# Shaping a nanobody against a DDE transposase family protein

The target was a DDE transposase family protein from Cyanobacteriota.

Target sequence: MSRVSINRGWWAIMSGSERWYVVKRPNAQCQILTEDELEKIQTTSPSETVEHWGPFTSEGEAIARRVGLIRSGKCQPS

Starting nanobody, numbered sequentially along the chain: QVQLQESGGGLVQPGGSLRLSCAASGFKILYFVMSWVRQAPGEGREWVSSIGGLTDDTYYADSVKGRFTIARDNVKNTLYLLMDSLKSDDTAVYYCARYSRISGEFDSWGQGTQVTVSS

Predicted complex (target, then binder):
């Protein structure tokens, strides 16, 4: 039938898809990314160490954090 | 060259404990949902536990809650399953698997390690 039996615990994992991060890229500029987008970076560039802040429950919180990181000098402005 | 290699299985008496390890290479486990999945003789694969990607959130099948603990060491790039209070029903081959939220599938599997619980 299915390859892996999935139960109620698995549903909890799938329901957490809306986490946001501030991610410092190699050019020192910081992007607002979801968990899925971060996974994609690791899949395409597996040797890249990705400095990040989060998780945040909304994009707005990540945006606010990015502003603070720019002001503190941890991120370069766009 | 994603590779997953499990170890730590063995024969143990009911009530005993084991620690399974899964050494990962070719990717960093921090960025993926890492999972343990088991397969008992003559049965399909059953999800056991996961640890969330960038978070330390942990999730367990009802059959193992309170007895098993998933953990990871991001420096050693190694996933663990600490199994306590083992029962005969826990007898299975235990696989380490990488889940991709993008593909919606387990996209890499180890070879498995046998855990046998018998008196």
């Amino acid at each position: 039938m299915s390859r892996v039996s999935i139960n109620r615990g698995w549903w909890a994992i799938m329901s957490g898809s809306e986490r946001w991060y501030v991610v410092k890229r190699p050019n020192a500029q910081c992007q607002i990314l979801t968990e899925d987008e971060l996974e994609k970076i690791q899949t395409t560039s597996p040797s890249e160490t990705v400095e990040h802040w989060g998780p945040f429950t909304s994009e707005g919180e990540a945006i606010a954090r990015r502003v603070g990181l720019i002001r503190s000098g941890k991120c370069q402005p766009s | 060259q994603v590779q997953l290699q499990e170890s730590g299985g063995g024969l143990v008496q009911p009530g005993g404990s084991l620690r399974l390890s899964c050494a990962a290479s070719g990717f960093k486990i921090l960025y993926f949902v890492m999972s343990w999945v088991r397969q008992a003789p003559g049965e399909g694969r059953e999800w056991v536990s996961s640890i969330g990607g960038l978070t330390d959130d942990t999730y367990y099948a009802d059959s193992v809650k309170g007895r098993f603990t998933i953990a990871r060491d991001n420096v050693k790039n190694t996933l663990y399953l600490l199994m306590d209070s083992l029962k005969s029903d826990d007898t299975a081959v235990y696989y380490c698997a990488r889940y991709s939220r993008i593909s919606g599938e387990f996209d890499s599997w180890g070879q498995g390690t046998q855990v046998t619980v018998s008196s």

Every structure and binding outcome here was computed, and nothing was measured.

## CDR1 and CDR3

The first design, Y31Q+S100R+I102E, was a poorer predicted binder than the start. It replaced an aromatic residue in CDR1 with an amide and put two charges into CDR3. Neither nanobody could be placed reliably on the target, so no contacts explained the difference. The start remained the running best.

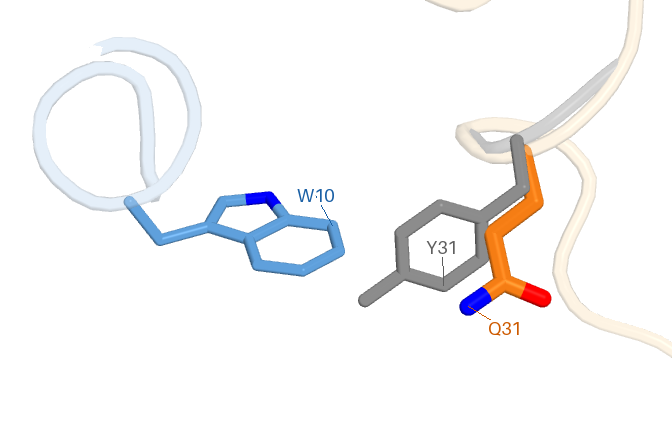
Y31Q near target W10, with the old binder laid onto the new pose, the old side chain in gray, the new one in orange and the target in blue. These views use one predicted model apiece and draw its polar contacts as dashes; some don't hold up in repeat predictions, and the text doesn't count them.

With S100L alone, predicted affinity rose, and this design became the running best. The nanobody now had a well-defined pose, although its new CDR3 leucine only grazed E39 and T43 on a target helix. So little contact hardly accounted for the gain, and leucine may instead have helped the loop take a suitable shape.

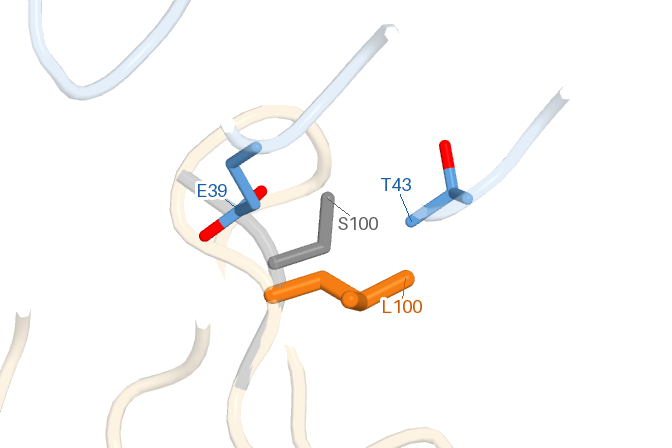
S100L beside target E39 and T43.

Adding Y31L+F32K+F106I made predicted affinity fall sharply. In the running best, binder Y31 had rested against target L38 and Q42, binder F32 against target E39, Q42 and T43, and binder F106 against target V4. With all three rings gone, the pose became uncertain. Their broad surfaces probably mattered, but the loss could not be divided among them.

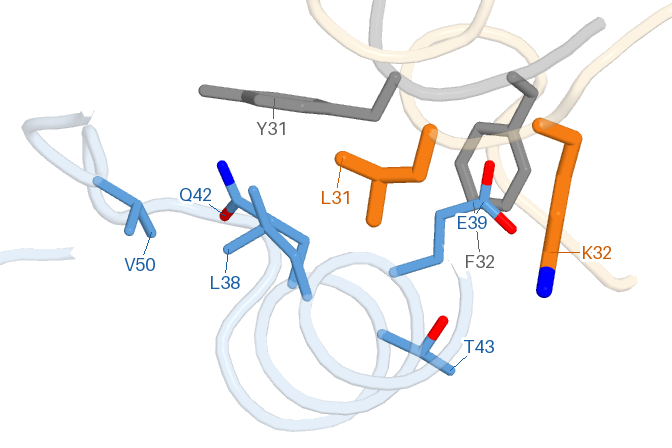
F32K and Y31L with target L38, E39, Q42, T43 and V50.

K28L+F32N gave a poorer predicted binder, again without a dependable pose. Binder K28 had only brushed target T49, whereas binder F32 had lain along the helix. Exchanging that ring for a small polar amide seemed the likelier cause, though the two CDR1 edits were not separated.

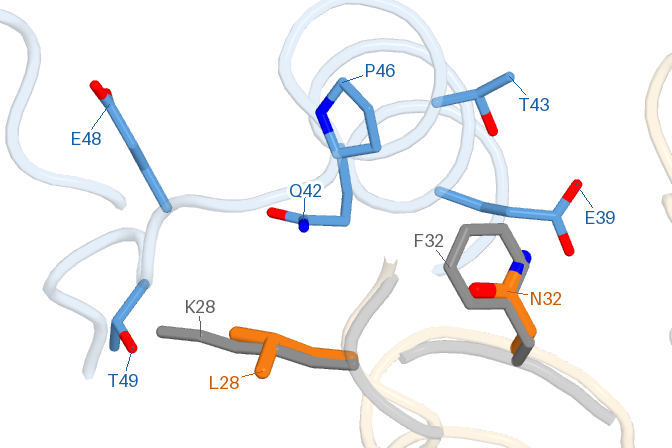
K28L and F32N with target E39, Q42, T43 and T49.

Predicted affinity rose with Y31F+R101K+I102T, and all three edits were carried forward. Binder F31 kept tyrosine's contacts with target L38 and Q42 and also reached V50 and H52. Binder K101, like the arginine before it, formed salt bridges with target E35 and D36. Binder T102 preserved a backbone hydrogen bond to target E39 and contact with K40, while adding a further hydrogen bond to E39 and packing against D36.

Framework residues R45 and Y95 lost contact with target M1. A nonpolar ring beside leucine and valine, and a hydroxyl beside glutamate, plausibly outweighed that loss.

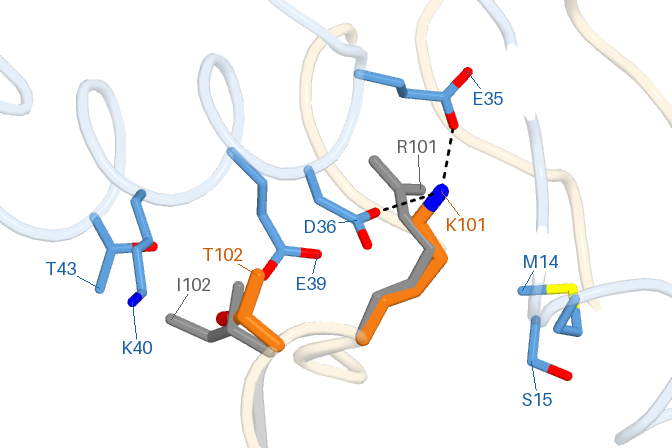
R101K and I102T facing target E35, D36, E39 and K40.

## The loops around target W10 and the E35–T43 helix

G53S+Y99A lowered predicted affinity. In CDR2, S53 made a hydrogen bond to target E35, which glycine had scarcely reached, but binder K101 lost its salt bridge to that same glutamate. In CDR3, A99 still met target W10, with much less surface to offer than tyrosine. The new hydrogen bond apparently did not make up for these changes.

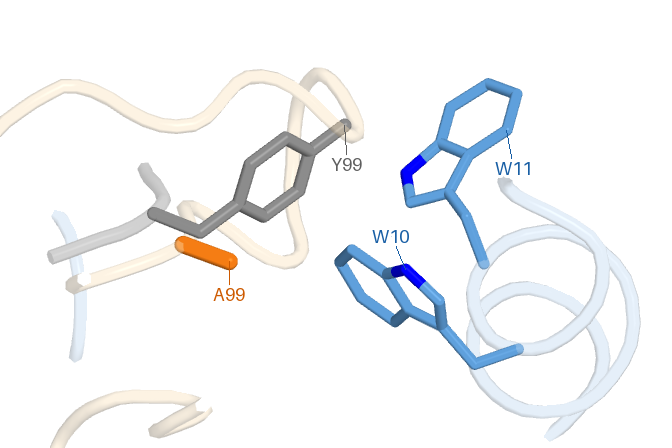
Y99A beside target W10 and W11.

The design with F31Y+T102V was a poorer predicted binder. Binder Y31 gained a hydrogen bond to the backbone of target V50 but gave up packing against L38 and H52. At binder position 102, valine swapped threonine's hydroxyl for a methyl group. It kept the backbone hydrogen bond to target E39, but lost the additional one and the contact with K40. Either edit could have been responsible.

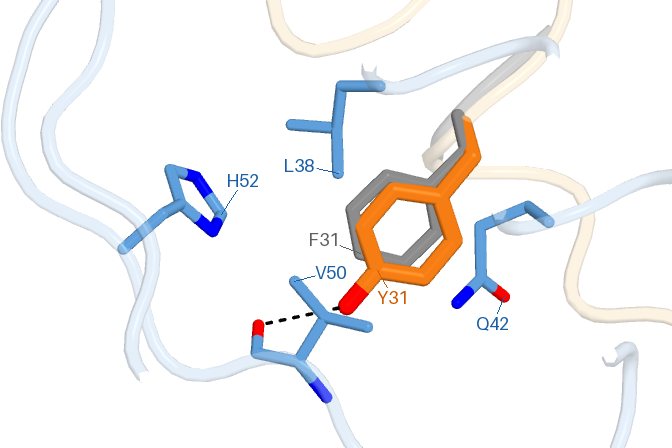
F31Y among target L38, Q42, V50 and H52.

Predicted affinity fell steeply with G26R+F32Y+S50E, and no trustworthy pose remained. Binder G26 had skimmed target P46, and binder S50 had sat against target W10, so both edits put large charged groups where small residues had been. F32Y added a hydroxyl to the ring lying on the target helix. Any of these might have disturbed the fit.

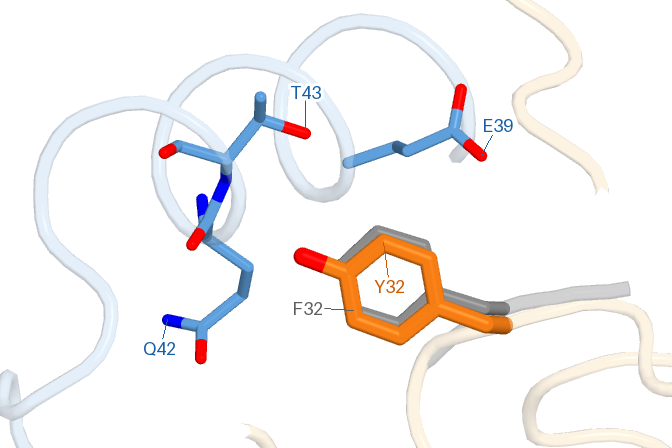
F32Y beside target E39, Q42 and T43.

Y59I+Y99E produced a far poorer predicted binder whose placement was unresolved. Both binder tyrosines had touched target W10, and Y59, in CDR2, had also met target I13. Removing two rings and bringing a negative charge toward this hydrophobic patch was probably a poor chemical match.

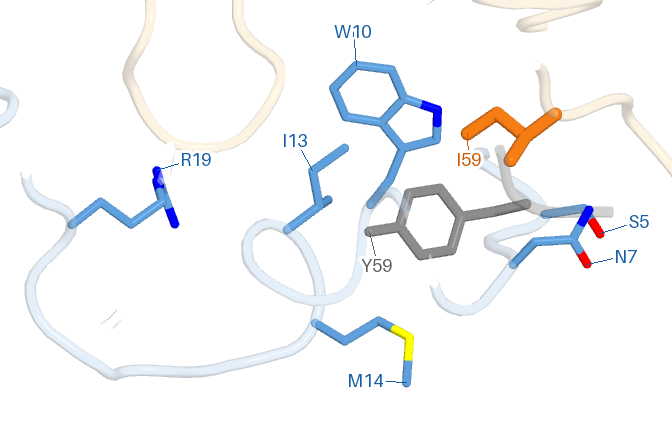
Y59I with target W10, I13 and M14.

L100Y+T102Y+F106R also brought a large fall in predicted affinity and left the pose in doubt. These CDR3 edits put bulky rings near target E39, one replacing the small, hydrogen-bonding threonine, and a charge where phenylalanine had covered target V4. Crowding and lost hydrophobic contact were both reasonable explanations.

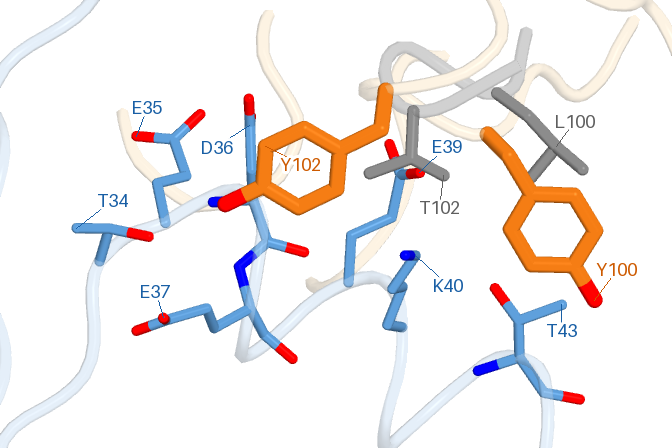
T102Y and L100Y near target D36, E39, K40 and T43, with the variant laid onto the earlier design's pose.

Y59D left predicted affinity about the same, and the running best kept its tyrosine. Aspartate lost the contact with target I13 but lay against G9 and W10 and formed a hydrogen bond to the W10 backbone, apparently an even trade. Binder position 59 therefore did not need a ring, which cast more suspicion on Y99E in the earlier pair.

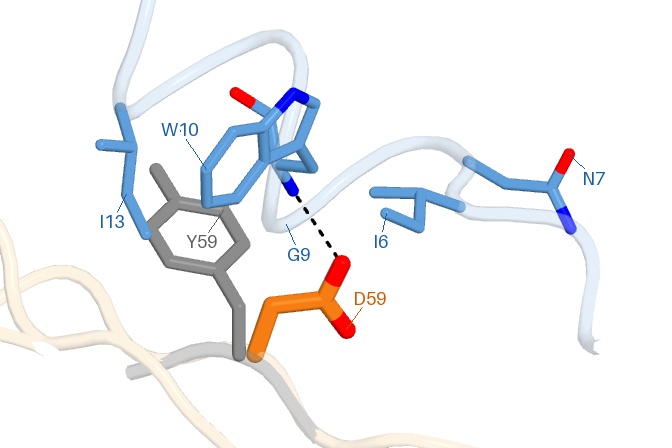
Y59D near target G9, W10 and I13, with the old binder laid onto the new pose.

## CDR1, CDR2 and the surface around target L38

With F31I+L54F+R98A, the nanobody became a much poorer predicted binder and had no clear pose. Binder F31 and L54 had both packed against target L38 and H52, with the leucine also reaching target Y21 and E35. Binder R98 had made only glancing contact with target T43. Reshaping two side chains on a shared surface may have spoiled their fit, even though both stayed hydrophobic.

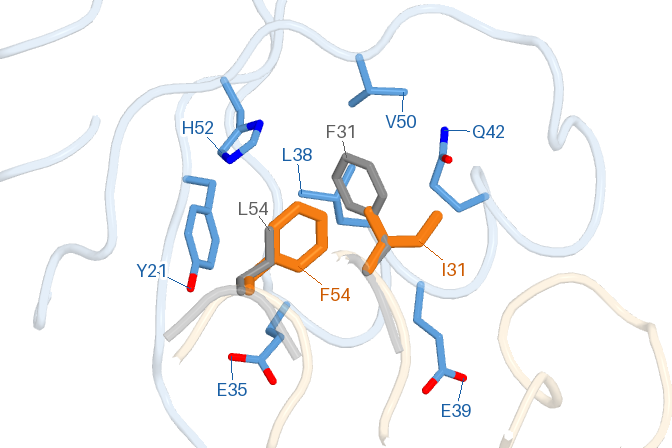
F31I and L54F near target Y21, L38, Q42 and H52, with the variant laid onto the earlier design's pose.

F31Y+T102I restored two starting residues, and predicted affinity fell. Once again, tyrosine bonded to the backbone of target V50 while losing L38 and H52, and a nonpolar residue at binder position 102 lost the extra hydrogen bond to target E39. Binder L54 also slipped off target H52, although the framework regained target M1. The result suggested that R101K alone did not account for the earlier three-edit gain.

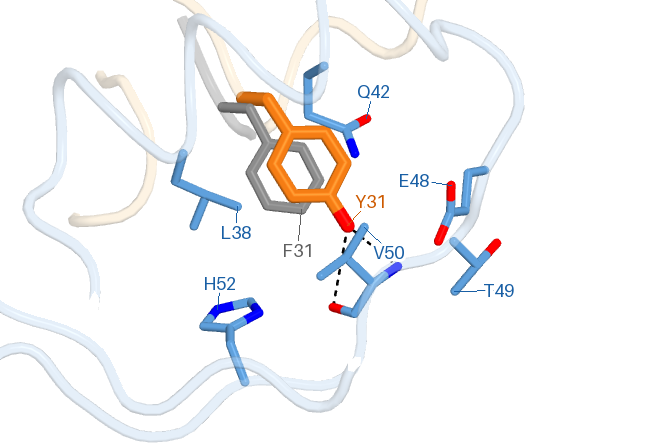
F31Y with target L38, Q42, V50 and H52.

G52Q+T55V made a better predicted binder and became the running best. Binder G52 had made no consistent contact, whereas glutamine was long enough to hydrogen-bond to target E35. Binder V55, similar in shape to threonine but nonpolar, stayed against target R19 and added target P55. Each CDR2 edit gained a contact, so either or both could have helped.

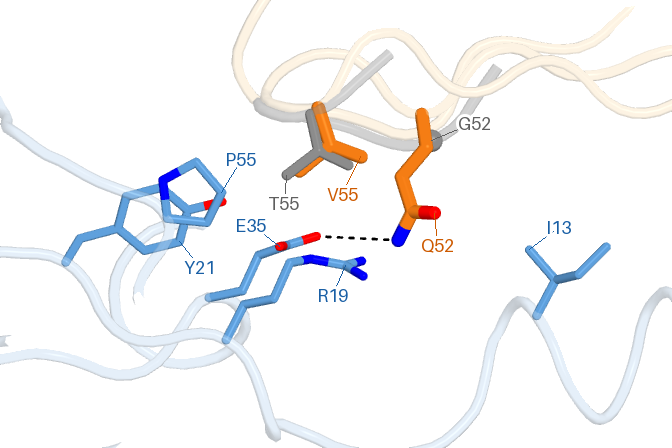
T55V and G52Q with target R19, E35 and P55.

## Aromatic and charged contacts on the target helices

Predicted affinity fell a long way with F32S+Y99F. Binder F99 retained tyrosine's packing against target W10 and M14, but binder S32 kept none of the ring's contacts with target E39, Q42 and T43. Binder L54 also lost target E35. The contacts pointed to F32S, without ruling out a role for the missing tyrosine hydroxyl.

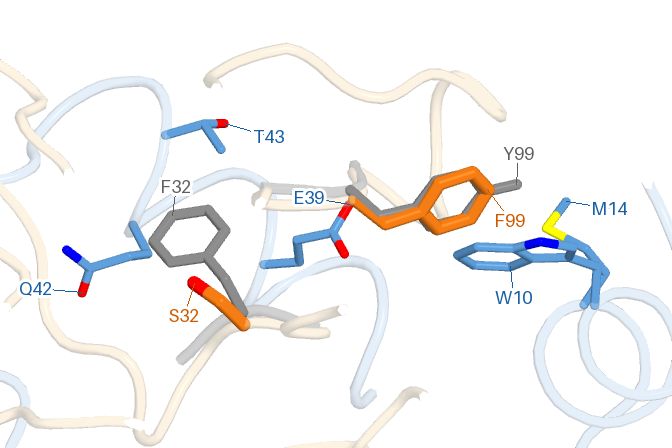
Y99F and F32S with target W10, M14, E39, Q42 and T43.

Y99N+K101R was a far poorer predicted binder too. Asparagine lost the contacts with target W10 and M14, while arginine maintained the salt bridges to E35 and D36. Binder Q52 and Y59 picked up contacts with target M14, but binder T102 lost its hydrogen bonds to target E39. The edits seemed to have both cost CDR3 its hydrophobic contact at position 99 and shifted the loop.

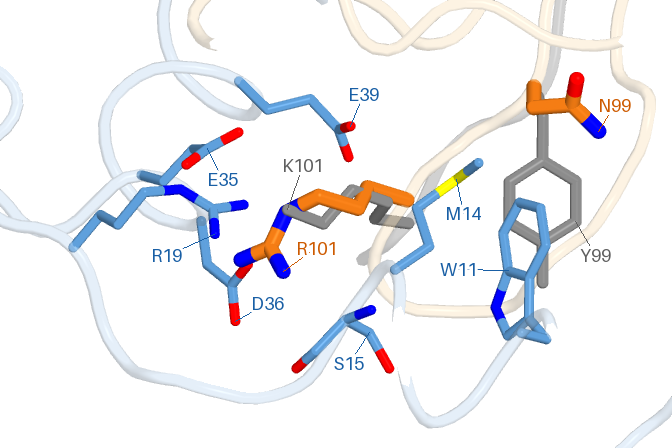
K101R and Y99N with target M14, E35, D36 and E39.

After F32T+K101I, predicted affinity fell heavily. Binder T32 hardly reached target E39 and no longer covered Q42 or T43. Binder I101 kept the backbone hydrogen bond to target E39 and leaned on E35, but an uncharged side chain could not form the salt bridges. Framework R45 also lost target V4. Losing the ring and losing the charge may both have hurt.

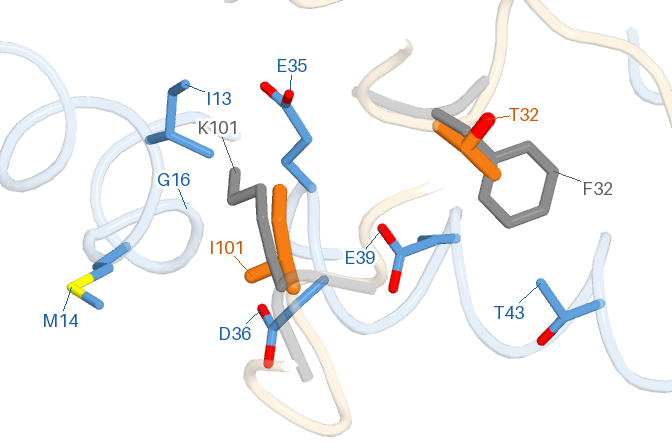
K101I and F32T beside target E35, D36, E39 and T43.

## Packing along CDR2

S50I+G53A raised predicted affinity, and both edits joined the running best. Binder S50 had by then been only lightly touching target W10, whereas isoleucine spanned W10, I13 and M14, a natural match for that hydrophobic patch. Binder A53 settled against target E35, binder Q52 moved its hydrogen bond from target E35 to the I13 backbone, and binder L100 gained packing against target E39. Fuller packing probably explained the gain, though neither edit was tested alone.

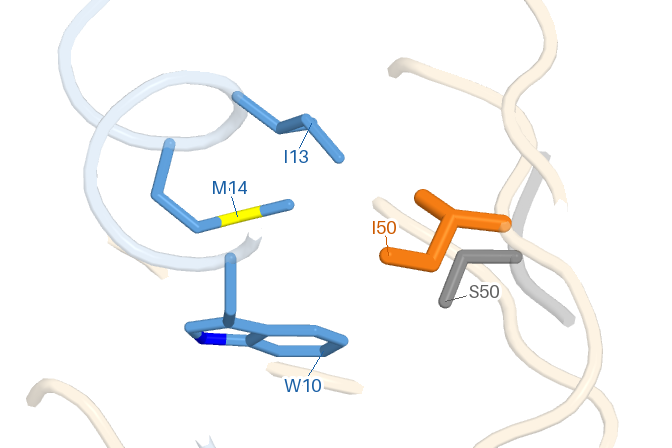
S50I against target W10, I13 and M14.

The single edit L54Y gave a far poorer predicted binder. Tyrosine touched the same target residues as leucine: Y21, L38 and H52. However, binder F31 lost target L38 and H52, and binder K28 lost a hydrogen bond to the backbone of target E48. The larger side chain appeared to push CDR1 off their shared surface, a cost that its own contacts did not reveal.

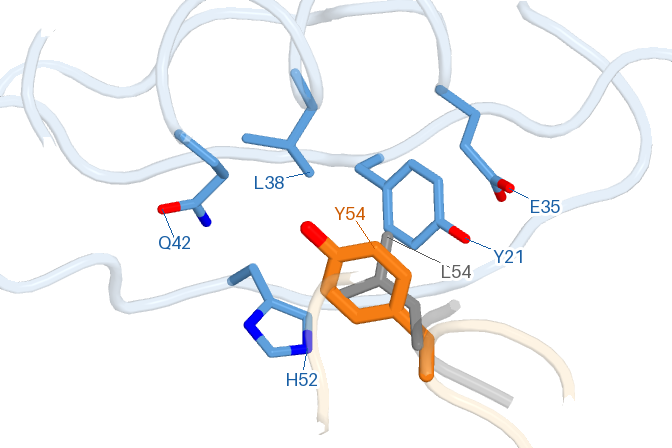
L54Y among target Y21, L38 and H52.

## The whole interface

The best design overall carried Y31F+S50I+G52Q+G53A+T55V+S100L+R101K+I102T. It was a far better predicted binder than the start, with a confidently modelled interface.

Final sequence: QVQLQESGGGLVQPGGSLRLSCAASGFKILFFVMSWVRQAPGEGREWVSIIQALVDDTYYADSVKGRFTIARDNVKNTLYLLMDSLKSDDTAVYYCARYLKTSGEFDSWGQGTQVTVSS

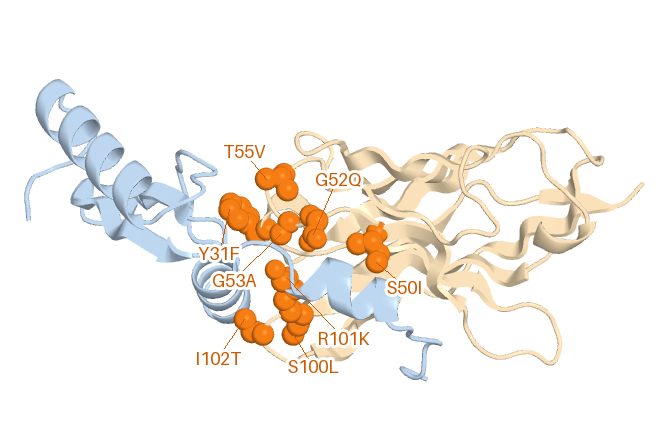
The final complex, with the target in pale blue, the binder in pale orange and side chains that differ from the start as orange spheres.

The predictions favored hydrophobic cover for target W10, I13 and M14, supplied by binder I50 and Y99 with help from W47 and F106. Binder position 59, at the same patch, tolerated aspartate. The framework contributed as well, with V37, R45 and W109 gathered around target V4.

Along the target's acidic helix, the favored designs had a positive charge at binder position 101 for target E35 and D36, and a small hydroxyl-bearing residue at 102 for target E39. Leucine was preferred to serine at binder position 100. Phenylalanine at 32 covered the helix, while phenylalanine at 31 and leucine at 54 shared target L38 and H52. Binder Q52, A53 and V55 filled out the CDR2 contacts.

The predictions argued most directly against enlarging binder L54 to tyrosine. Every design that replaced binder F32 or Y99, restored the hydroxyl at 31, or made 101 or 102 nonpolar also fared worse, though always alongside other edits. Overall, they favored keeping the aromatic contacts, pairing the target's acids with charge and hydrogen bonds, and adding hydrophobic bulk only where it left neighboring contacts intact.